Refining a minibinder against phenol acid carboxylase

The target is a eukaryotic phenol acid carboxylase, or possibly one domain of it: MPITVPGYHTNTTLHPSFDEDIRDVHLLYDYDAEGEDGTPQKWRYEMWFFSHDRIVYSIHGGPMAGRLNYQTVAFQCIRPGELWQCNWLEETGTIVSLVYDIKNAKITTMIGFSKGHWENSKEAHGDKRNPEDYARWRKLADIGTNRDRLILSEQATILETSKGAGNLVPIAPDAETLAVHSAASSNK

The starting minibinder is: DRDFRALLRALERADRTGRASMRSLFFMGMRARRSGLSRRQRRELRRAARGHEQARRFIRQLLASMN

Predicted complex (target, then binder):
């Protein structure tokens, strides 16, 4: 029986404050971390809220540094002007829930890594725009079960907020998404 | 061996200081798992993690994934 990946379902419509709070906002944020010798490090991420249903991001620091991505997302407003939640499913099968705390300048995330992703993190490097990387990421999603997920829940501090792409490359509004690719998983 | 020692030292720091970067432990753990862990090394990691509740839970999950 073919596996149909559910679409993004919500009982919340996009709050009208989206254009003021989220659209075109660009963030640099750091997770506190350590090097192998215990030296304090900051692992920097860059995020751009591209449109009502897309984000673009890159990873600058830490073991996944160099990873470039974009994702279909669902936005939910918790409190206008203050708190938004952004949820997505990655090609690797990893699930992310991100809360953007505008008021306190924090990013709060739950990352549910798929077994394929967390066990094979080197294979999760690359750029979604590269067909070879995209295909390799999709294969990671097939490894393991839901019980094999590894959950990481952490906060990062937002260092800079601006408008525009920053150092990120724009995507086409109709750039390929997991939902379309997952529905076409006949390659299996 | 290098990945095992890095993870072990991080667990020992967490026990000594009461503080841990779970993100760092997570990635160190993934590298150690990929490199392989002997039965002796697994016992050492469990012992080192006992003093920090979040680290202990992570190590338990990491080692269980190797079964």
């Amino acid at each position: 029986m073919p596996i149909t990946v559910p679409g993004y379902h919500t009982n919340t419509t996009l709050h009208p404050s989206f254009d003021e709070d989220i659209r075109d906002v660009h963030l640099l944020y750091d997770y506190d971390a350590e090097g192998e010798d215990g030296t304090p490090q900051k692992w920097r991420y860059e995020m751009w809220f591209f449109s009502h249903d897309r984000i673009v991001y890159s990873i600058h620091g830490g073991p996944m540094a160099g990873r470039l991505n974009y994702q279909t997302v669902a936005f939910q407003c918790i409190r206008p002007g203050e708190l938004w939640q952004c949820n997505w499913l990655e090609e690797t099968g990893t699930i992310v829930s991100l809360v953007y705390d505008i008021k306190n300048a924090k990013i709060t995330t739950m990352i549910g890594f798929s077994k394929g992703h967390w066990e094979n993190s080197k294979e999760a490097h690359g750029d979604k725009r590269n067909p070879e990387d995209y295909a390799r990421w999709r294969k990671l999603a097939d490894i393991g079960t839901n019980r094999d997920r590894l959950i990481l829940s952490e906060q990062a501090t937002i260092l800079e907020t601006s408008k525009g792409a920053g150092n990120l490359v724009p995507i086409a509004p109709d750039a390929e998404t997991l939902a379309v690719h997952s529905a076409a998983s006949s390659n299996k | 061996d290098r990945d095992f020692r890095a993870l072990l030292r991080a667990l020992e720091r967490a026990d000594r200081t009461g503080r841990a970067s779970m993100r760092s432990l997570f990635f160190m753990g993934m590298r150690a798992r990929r490199s392989g862990l002997s039965r002796r090394q697994r016992r050492e990691l469990r012992r080192a993690a006992r003093g920090h509740e979040q680290a202990r839970r992570f190590i338990r999950q990491l080692l269980a994934s190797m079964n």

All structures and binding effects here are model predictions, and experiments might tell a different story.

1. The first trial changes binder serine 21 to glutamine, arginine 23 to leucine, phenylalanine 26 to isoleucine and glutamine 61 to tyrosine. On the target, the arginine pairs with Glu154, the phenylalanine rests on Phe113, Trp118 and Leu150, and the other two hydrogen-bond to the backbone. Predicted affinity falls, so the starting design remains the baseline. The variant cannot be placed reliably, though lost charge pairing and aromatic packing are plausible causes.

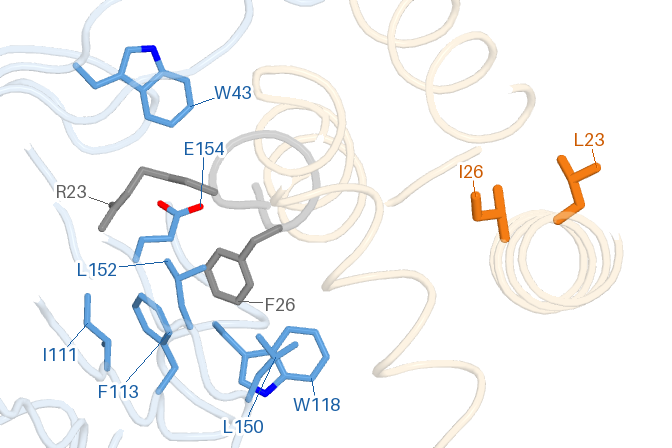
Arginine 23 to leucine and phenylalanine 26 to isoleucine, overlaid on the earlier pose, with old side chains gray, new ones orange and target residues including Trp43, Phe113 and Glu154 blue. In every panel, a dashed line is a polar contact in that particular model; the discussion ignores those that don't recur across predictions.

2. Serine 24 goes to threonine, phenylalanine 27 to valine, methionine 28 to leucine and leucine 62 to histidine. The serine bonds to target Glu34's backbone, which the methionine grazes; the phenylalanine meets target Trp43, Pro63 and Met64, and the leucine Trp118. The calculation disfavors this set. Its position is uncertain, but valine may be too small to cover the ring's hydrophobic patch.

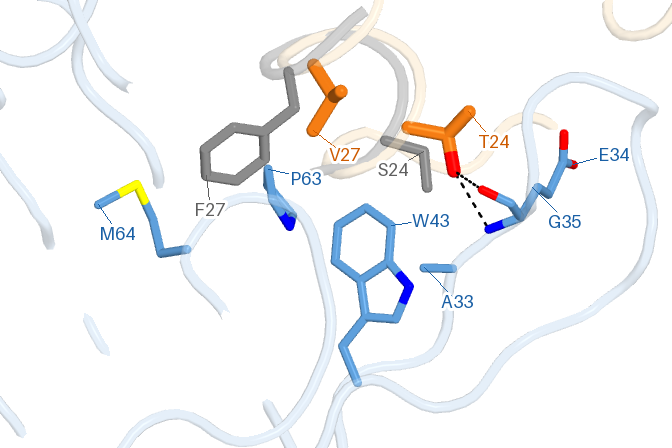
Serine 24 to threonine and phenylalanine 27 to valine, near target Glu34, Trp43 and Pro63.

3. The replacements are serine 21 to asparagine, methionine 28 to tyrosine, arginine 31 to glutamine and arginine 60 to glutamate. Binder Ser21 bonds to target Asp32, binder Met28 skims target Glu34 to Glu36, binder Arg31 pairs with target Glu36, and binder Arg60 has no lasting partner. Predicted binding is stronger, making this the baseline. The asparagine keeps the backbone bond, while the tyrosine packs against target Gly35 and Glu36 and hydrogen-bonds to the Glu34 and Glu36 backbone. These gains may outweigh the lost salt bridge, though no replacement is tested alone.

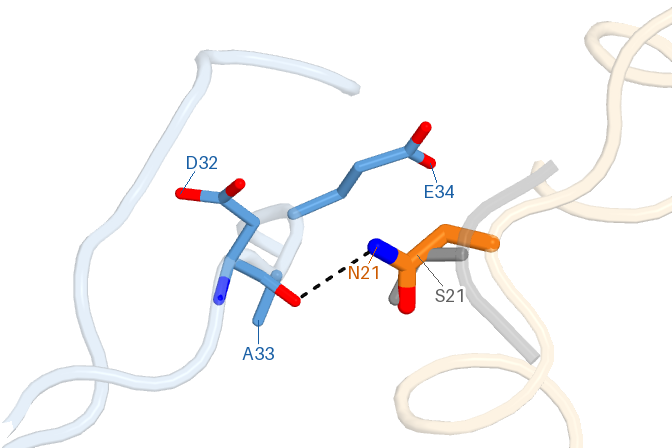
Serine 21 to asparagine, beside target Asp32, Ala33 and Glu34.

4. In the first helix, alanine 6 changes to threonine and arginine 13 to glutamine. The alanine touches target Glu36, and the arginine forms a salt bridge with target Glu34. Predicted affinity is essentially unchanged, and the baseline stays. The threonine keeps its partner and the glutamine bonds to target Gly38's backbone, suggesting that this salt bridge is replaceable.

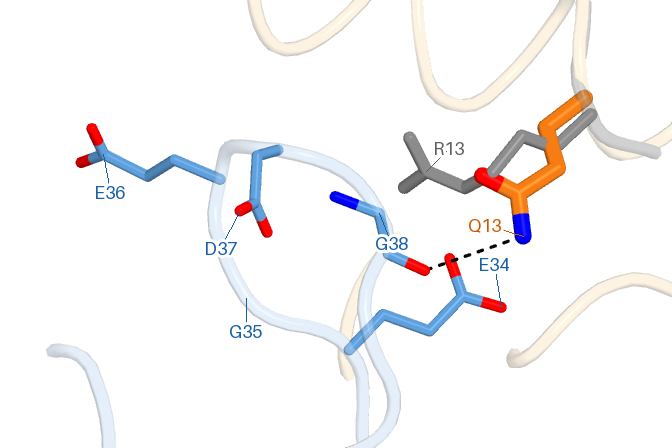
Arginine 13 to glutamine, with target Glu34 through Gly38.

5. Next come arginine 13 to histidine and arginine 23 to asparagine. The former pairs with target Glu34; the latter lies against target Tyr31, Trp43 and Tyr45, bonding to Tyr45 and Glu154. The pair is expected to hurt binding greatly, and no dependable arrangement emerges. Since position 13 tolerates glutamine, suspicion falls on position 23, where asparagine lacks both reach and charge.

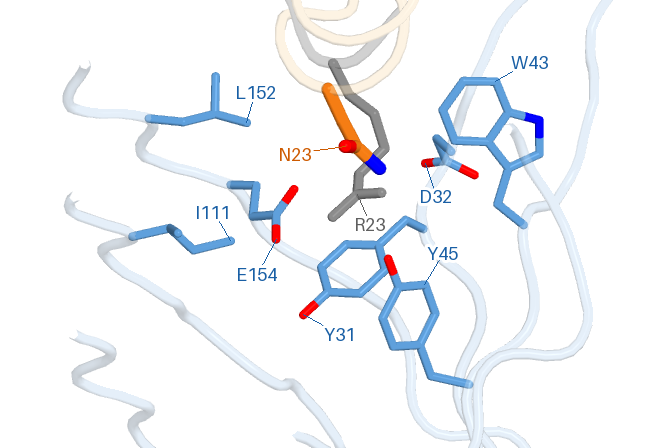
Arginine 23 to asparagine, among target Tyr31, Trp43, Tyr45 and Glu154.

6. Asparagine 21 changes to aspartate, phenylalanine 26 to tyrosine, arginine 34 to methionine and leucine 62 to tyrosine. Their target contacts are, respectively, Asp32 to Glu34, Leu150 to Leu152, Lys122 and, faintly, Trp118. Predicted binding is far weaker. The geometry is unresolved, but aspartate could be repelled by the acidic strand, and a hydroxyl may suit the leucine-rich patch poorly.

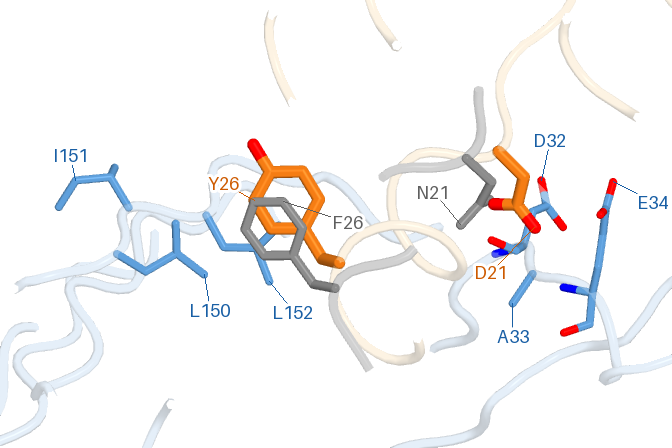
Asparagine 21 to aspartate and phenylalanine 26 to tyrosine, with target Asp32, Glu34 and Leu150.

7. This trial takes arginine 23 to lysine and serine 24 to glutamine, altering the partners of target Glu154 and Glu34. The calculation strongly disfavors it and leaves its placement unclear. Lysine retains the charge but lacks arginine's flat, hydrogen-bonding tip, and glutamine may crowd the target strand.

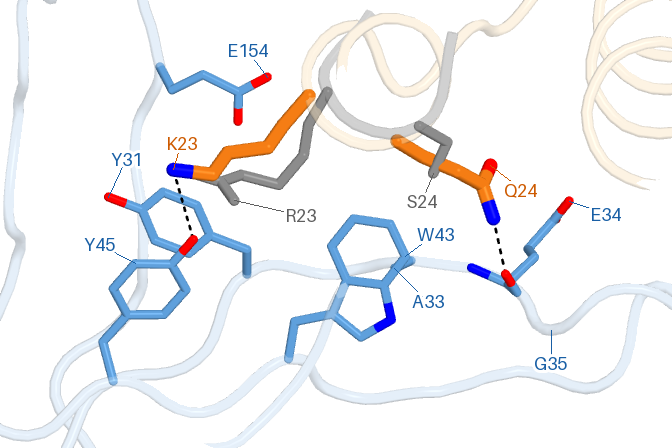
Arginine 23 to lysine and serine 24 to glutamine, near target Glu34, Tyr45 and Glu154.

8. Arginine 23 goes to asparagine, arginine 33 to histidine, glutamine 61 to tyrosine and serine 65 to isoleucine. The originals contact target Glu154, Glu119, Arg149 and Trp118, respectively. Together the replacements are predicted to weaken binding. The last three keep those partners, but the asparagine meets only target Asp32 and Trp43. Losing the bonds to target Tyr45 and Glu154 probably contributes.

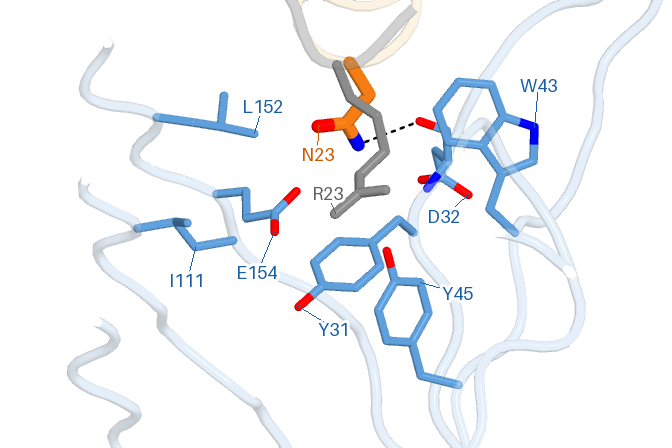
Arginine 23 to asparagine, with target Asp32, Trp43, Tyr45 and Glu154.

9. Aspartate 1 changes to serine and alanine 6 to valine. The aspartate has no stable contact, while the alanine sits against target Glu36. Predicted affinity rises, and both replacements join the baseline. The valine meets the same glutamate, the serine stays free, and binder Ser24 adds packing against target Glu34. These small differences do not clearly explain the gain, though removing a negative charge may help near an acidic surface.

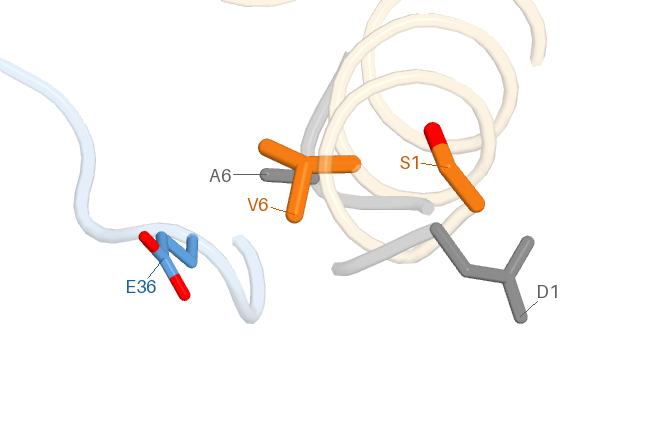
Alanine 6 to valine and aspartate 1 to serine, with target Glu36.

10. The replacements are arginine 23 to methionine, in the target's aromatic cluster beside Glu154, and tyrosine 28 to leucine, along the backbone of target Glu34 to Glu36. They are expected to hurt binding. The methionine still packs against target Tyr31 and Trp43 but cannot form a salt bridge, and the leucine only brushes Glu36. Hydrophobic bulk alone seems insufficient.

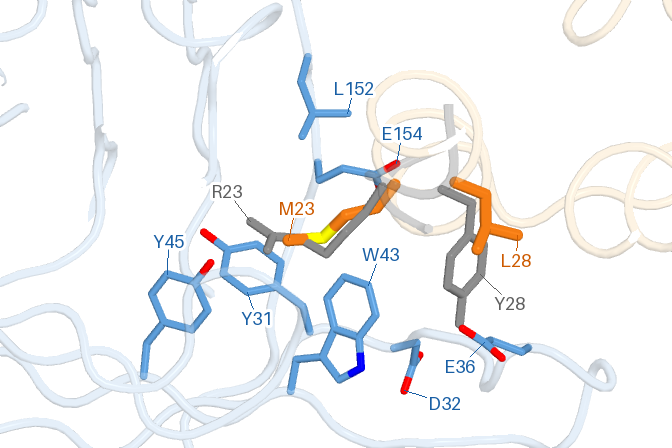
Arginine 23 to methionine and tyrosine 28 to leucine, near target Glu36, Trp43 and Glu154.

11. Arginine 23 to methionine now accompanies methionine 22 to glutamine. The arginine bonds to target Tyr45 and Glu154, while its neighbor scarcely reaches target Leu152. Predicted affinity falls steeply. Both new side chains touch target Glu154, but that apparently cannot replace the arginine's salt bridge and hydrogen bond.

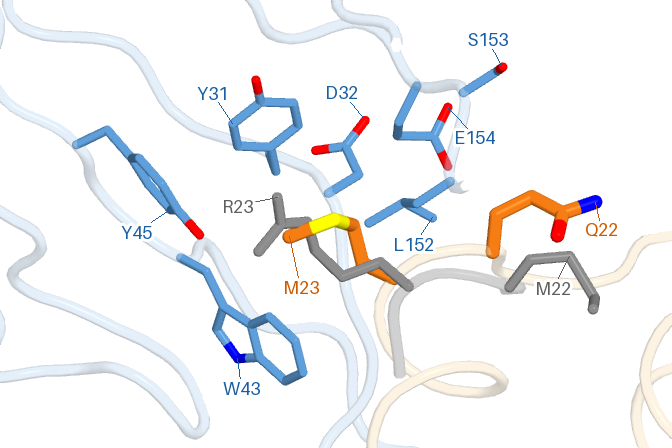
Arginine 23 to methionine and methionine 22 to glutamine, beside target Tyr45, Leu152 and Glu154.

12. Along the second helix, arginine 23 goes to valine, serine 24 to valine, phenylalanine 26 to leucine and arginine 33 to glycine. Their target partners include Glu154, Glu34, Leu150 and Glu119, respectively. Predicted binding is much weaker, with no trustworthy model of the complex. Besides removing polar groups and a ring, the set may destabilize the helix, since valine and glycine are poor helix formers.

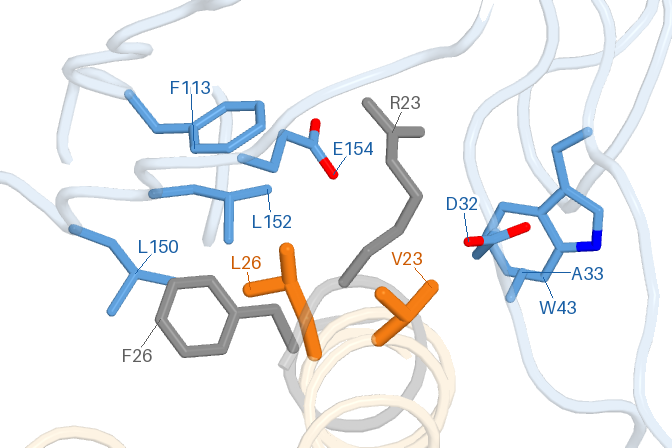
Arginine 23 to valine and phenylalanine 26 to leucine, overlaid on the earlier pose near target Trp43, Leu150 and Glu154.

13. Asparagine 21 changes to leucine, tyrosine 28 to methionine, glutamine 31 to arginine and isoleucine 59 to leucine. The first two hydrogen-bond to the target backbone between Asp32 and Glu36; the others make little or no contact. The set is heavily disfavored by the calculation. The arginine regains its salt bridge to target Glu36, but positions 21 and 28 lose their backbone bonds, which appear to matter more.

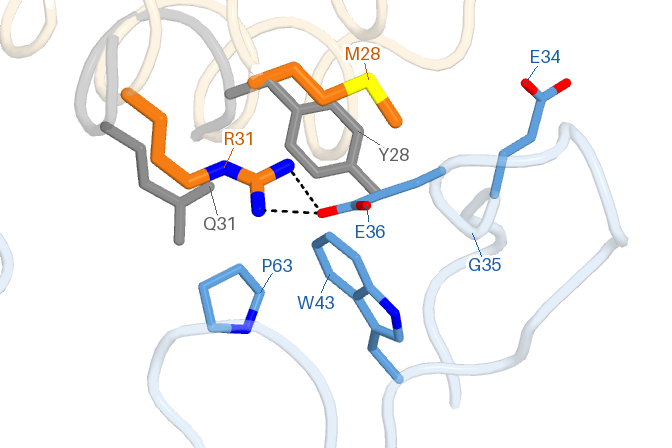
Tyrosine 28 to methionine and glutamine 31 to arginine, with target Glu34, Glu36 and Pro63.

14. Phenylalanine 26 goes to tyrosine and phenylalanine 27 to aspartate. One ring covers target Leu150 to Leu152, the other target Trp43, Pro63 and Met64. This is predicted to weaken binding sharply. The tyrosine meets target Trp118 and Leu150, while the aspartate retains only Pro63. Putting a short, charged group on a nonpolar patch is probably costly.

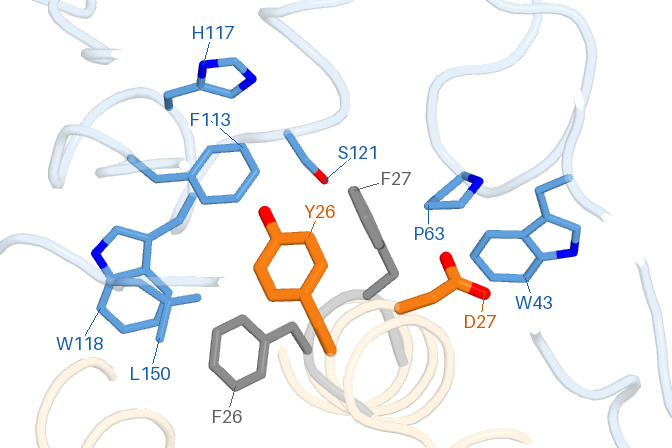
Phenylalanine 26 to tyrosine and phenylalanine 27 to aspartate, among target Trp43, Pro63, Trp118 and Leu150.

15. This trial changes arginine 23 to lysine, tyrosine 28 to serine, arginine 33 to alanine and glutamine 61 to leucine. The arginines pair with target Glu154 and Glu119, and the other two bond to the target backbone. Predicted affinity falls a long way. The lysine keeps its salt bridge but misses target Tyr45, and the other three lose nearly all contact, so several losses may add up.

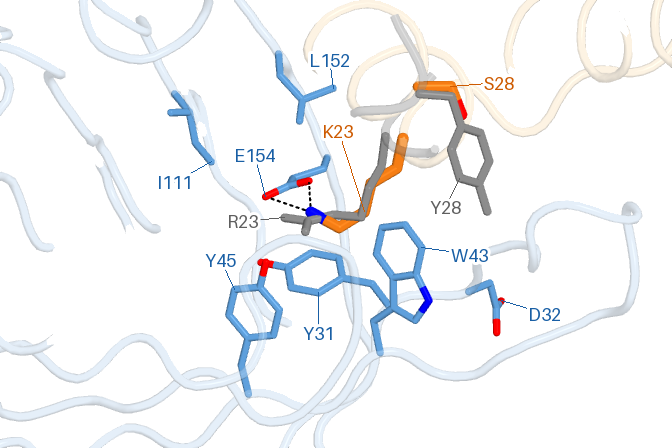
Arginine 23 to lysine and tyrosine 28 to serine, with target Trp43, Tyr45 and Glu154.

16. Valine 6 goes to lysine, serine 24 to isoleucine, phenylalanine 27 to tyrosine and tyrosine 28 to asparagine. The phenylalanine sits by target Trp43, and the rest line target Glu34 to Glu36. These replacements are expected to hurt severely. The new contacts are uncertain, but isoleucine may be too bulky and asparagine too short for that stretch.

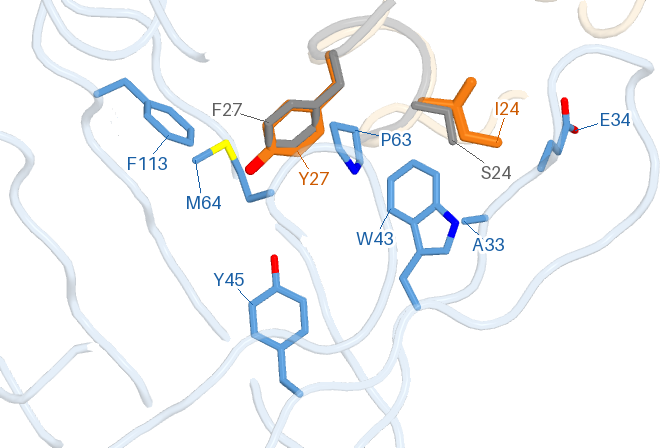
Phenylalanine 27 to tyrosine and serine 24 to isoleucine, near target Glu34, Trp43 and Met64.

17. Arginine 33 changes to alanine, serine 35 to alanine, leucine 37 to phenylalanine and isoleucine 59 to leucine. Only the arginine has a steady partner, target Glu119. The calculation favors this variant, which becomes the baseline. Binder Ala33 nestles against target Trp118 and Glu119, while binder Phe26 and Phe27 add contacts with target Phe113 and Leu152, respectively. The helix may be better stabilized or seated, but the credit cannot be divided.

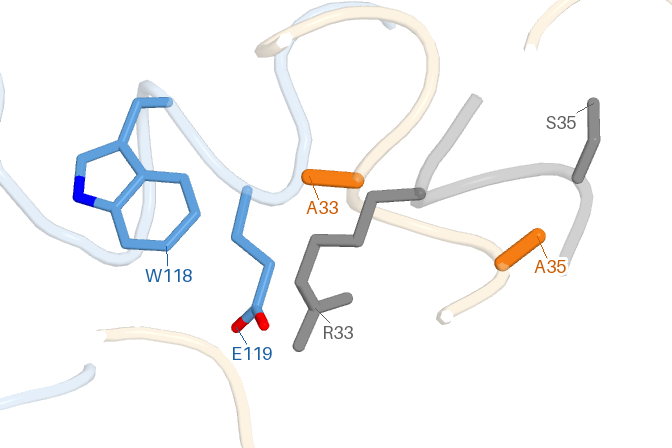
Arginine 33 to alanine and serine 35 to alanine, with target Trp118 and Glu119.

18. The replacements are valine 6 to alanine, asparagine 21 to tyrosine, alanine 33 to arginine and arginine 34 to lysine. On the target, the valine touches Glu36, the asparagine bonds to Asp32, the alanine meets Trp118, and the arginine bonds to Glu119, Asn120 and Glu123. Predicted binding is far weaker. Position 33 recovers its salt bridge, but the tyrosine and lysine lose their predecessors' bonds, which likely costs more.

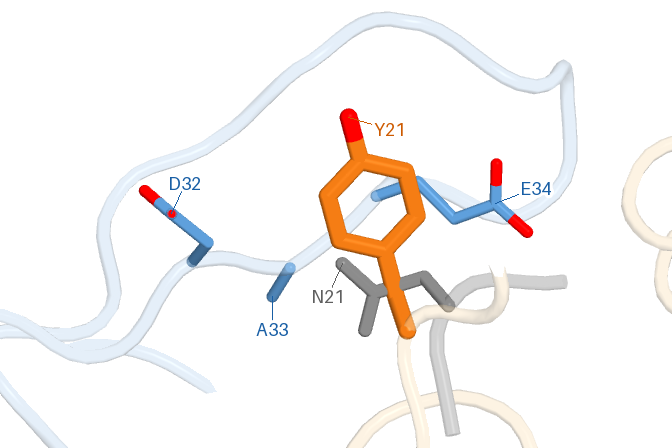
Asparagine 21 to tyrosine, beside target Asp32, Ala33 and Glu34.

The best design comes from trial 17, also carries the replacements of trials 3 and 9, and is predicted to bind far more strongly than the start: SRDFRVLLRALERADRTGRANMRSLFFYGMQAARAGFSRRQRRELRRAARGHEQARRFLEQLLASMN

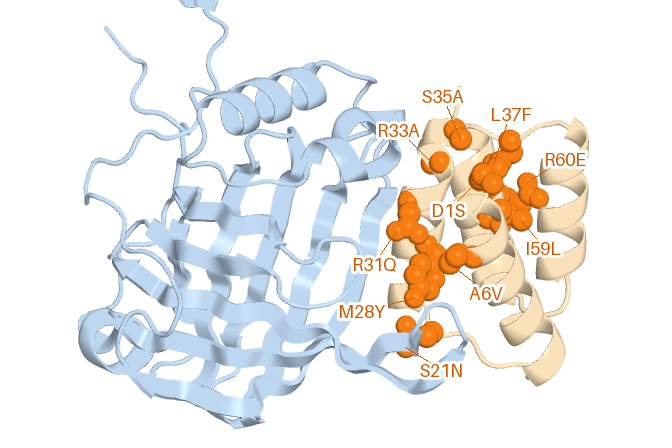
The final complex, with the target pale blue, the binder pale orange and side chains that differ from the start as orange spheres.

The predictions favor an interface built on the binder's second helix. Position 23 appears to need arginine, which lies against target aromatics while bonding to Tyr45 and Glu154. Every variant replacing it is disfavored, even with lysine, although each carries other changes. Phenylalanines at 26 and 27 suit the hydrophobic surface spanning target Trp43, Phe113 and Leu150 to Leu152.

Along target Asp32 to Glu36, the predictions favor neutral side chains that hydrogen-bond to the backbone: asparagine at 21, a small serine at 24 and a long-reaching tyrosine at 28. Near target Trp118, the preferred binder combines Ala33 with Arg34, while salt bridges from positions 13, 31 and 33 look dispensable. The calculations argue against acidic residues at 21 or 27, extra bulk at 24, smaller or more polar groups at 26 and 27, and trading backbone hydrogen bonds for a peripheral salt bridge.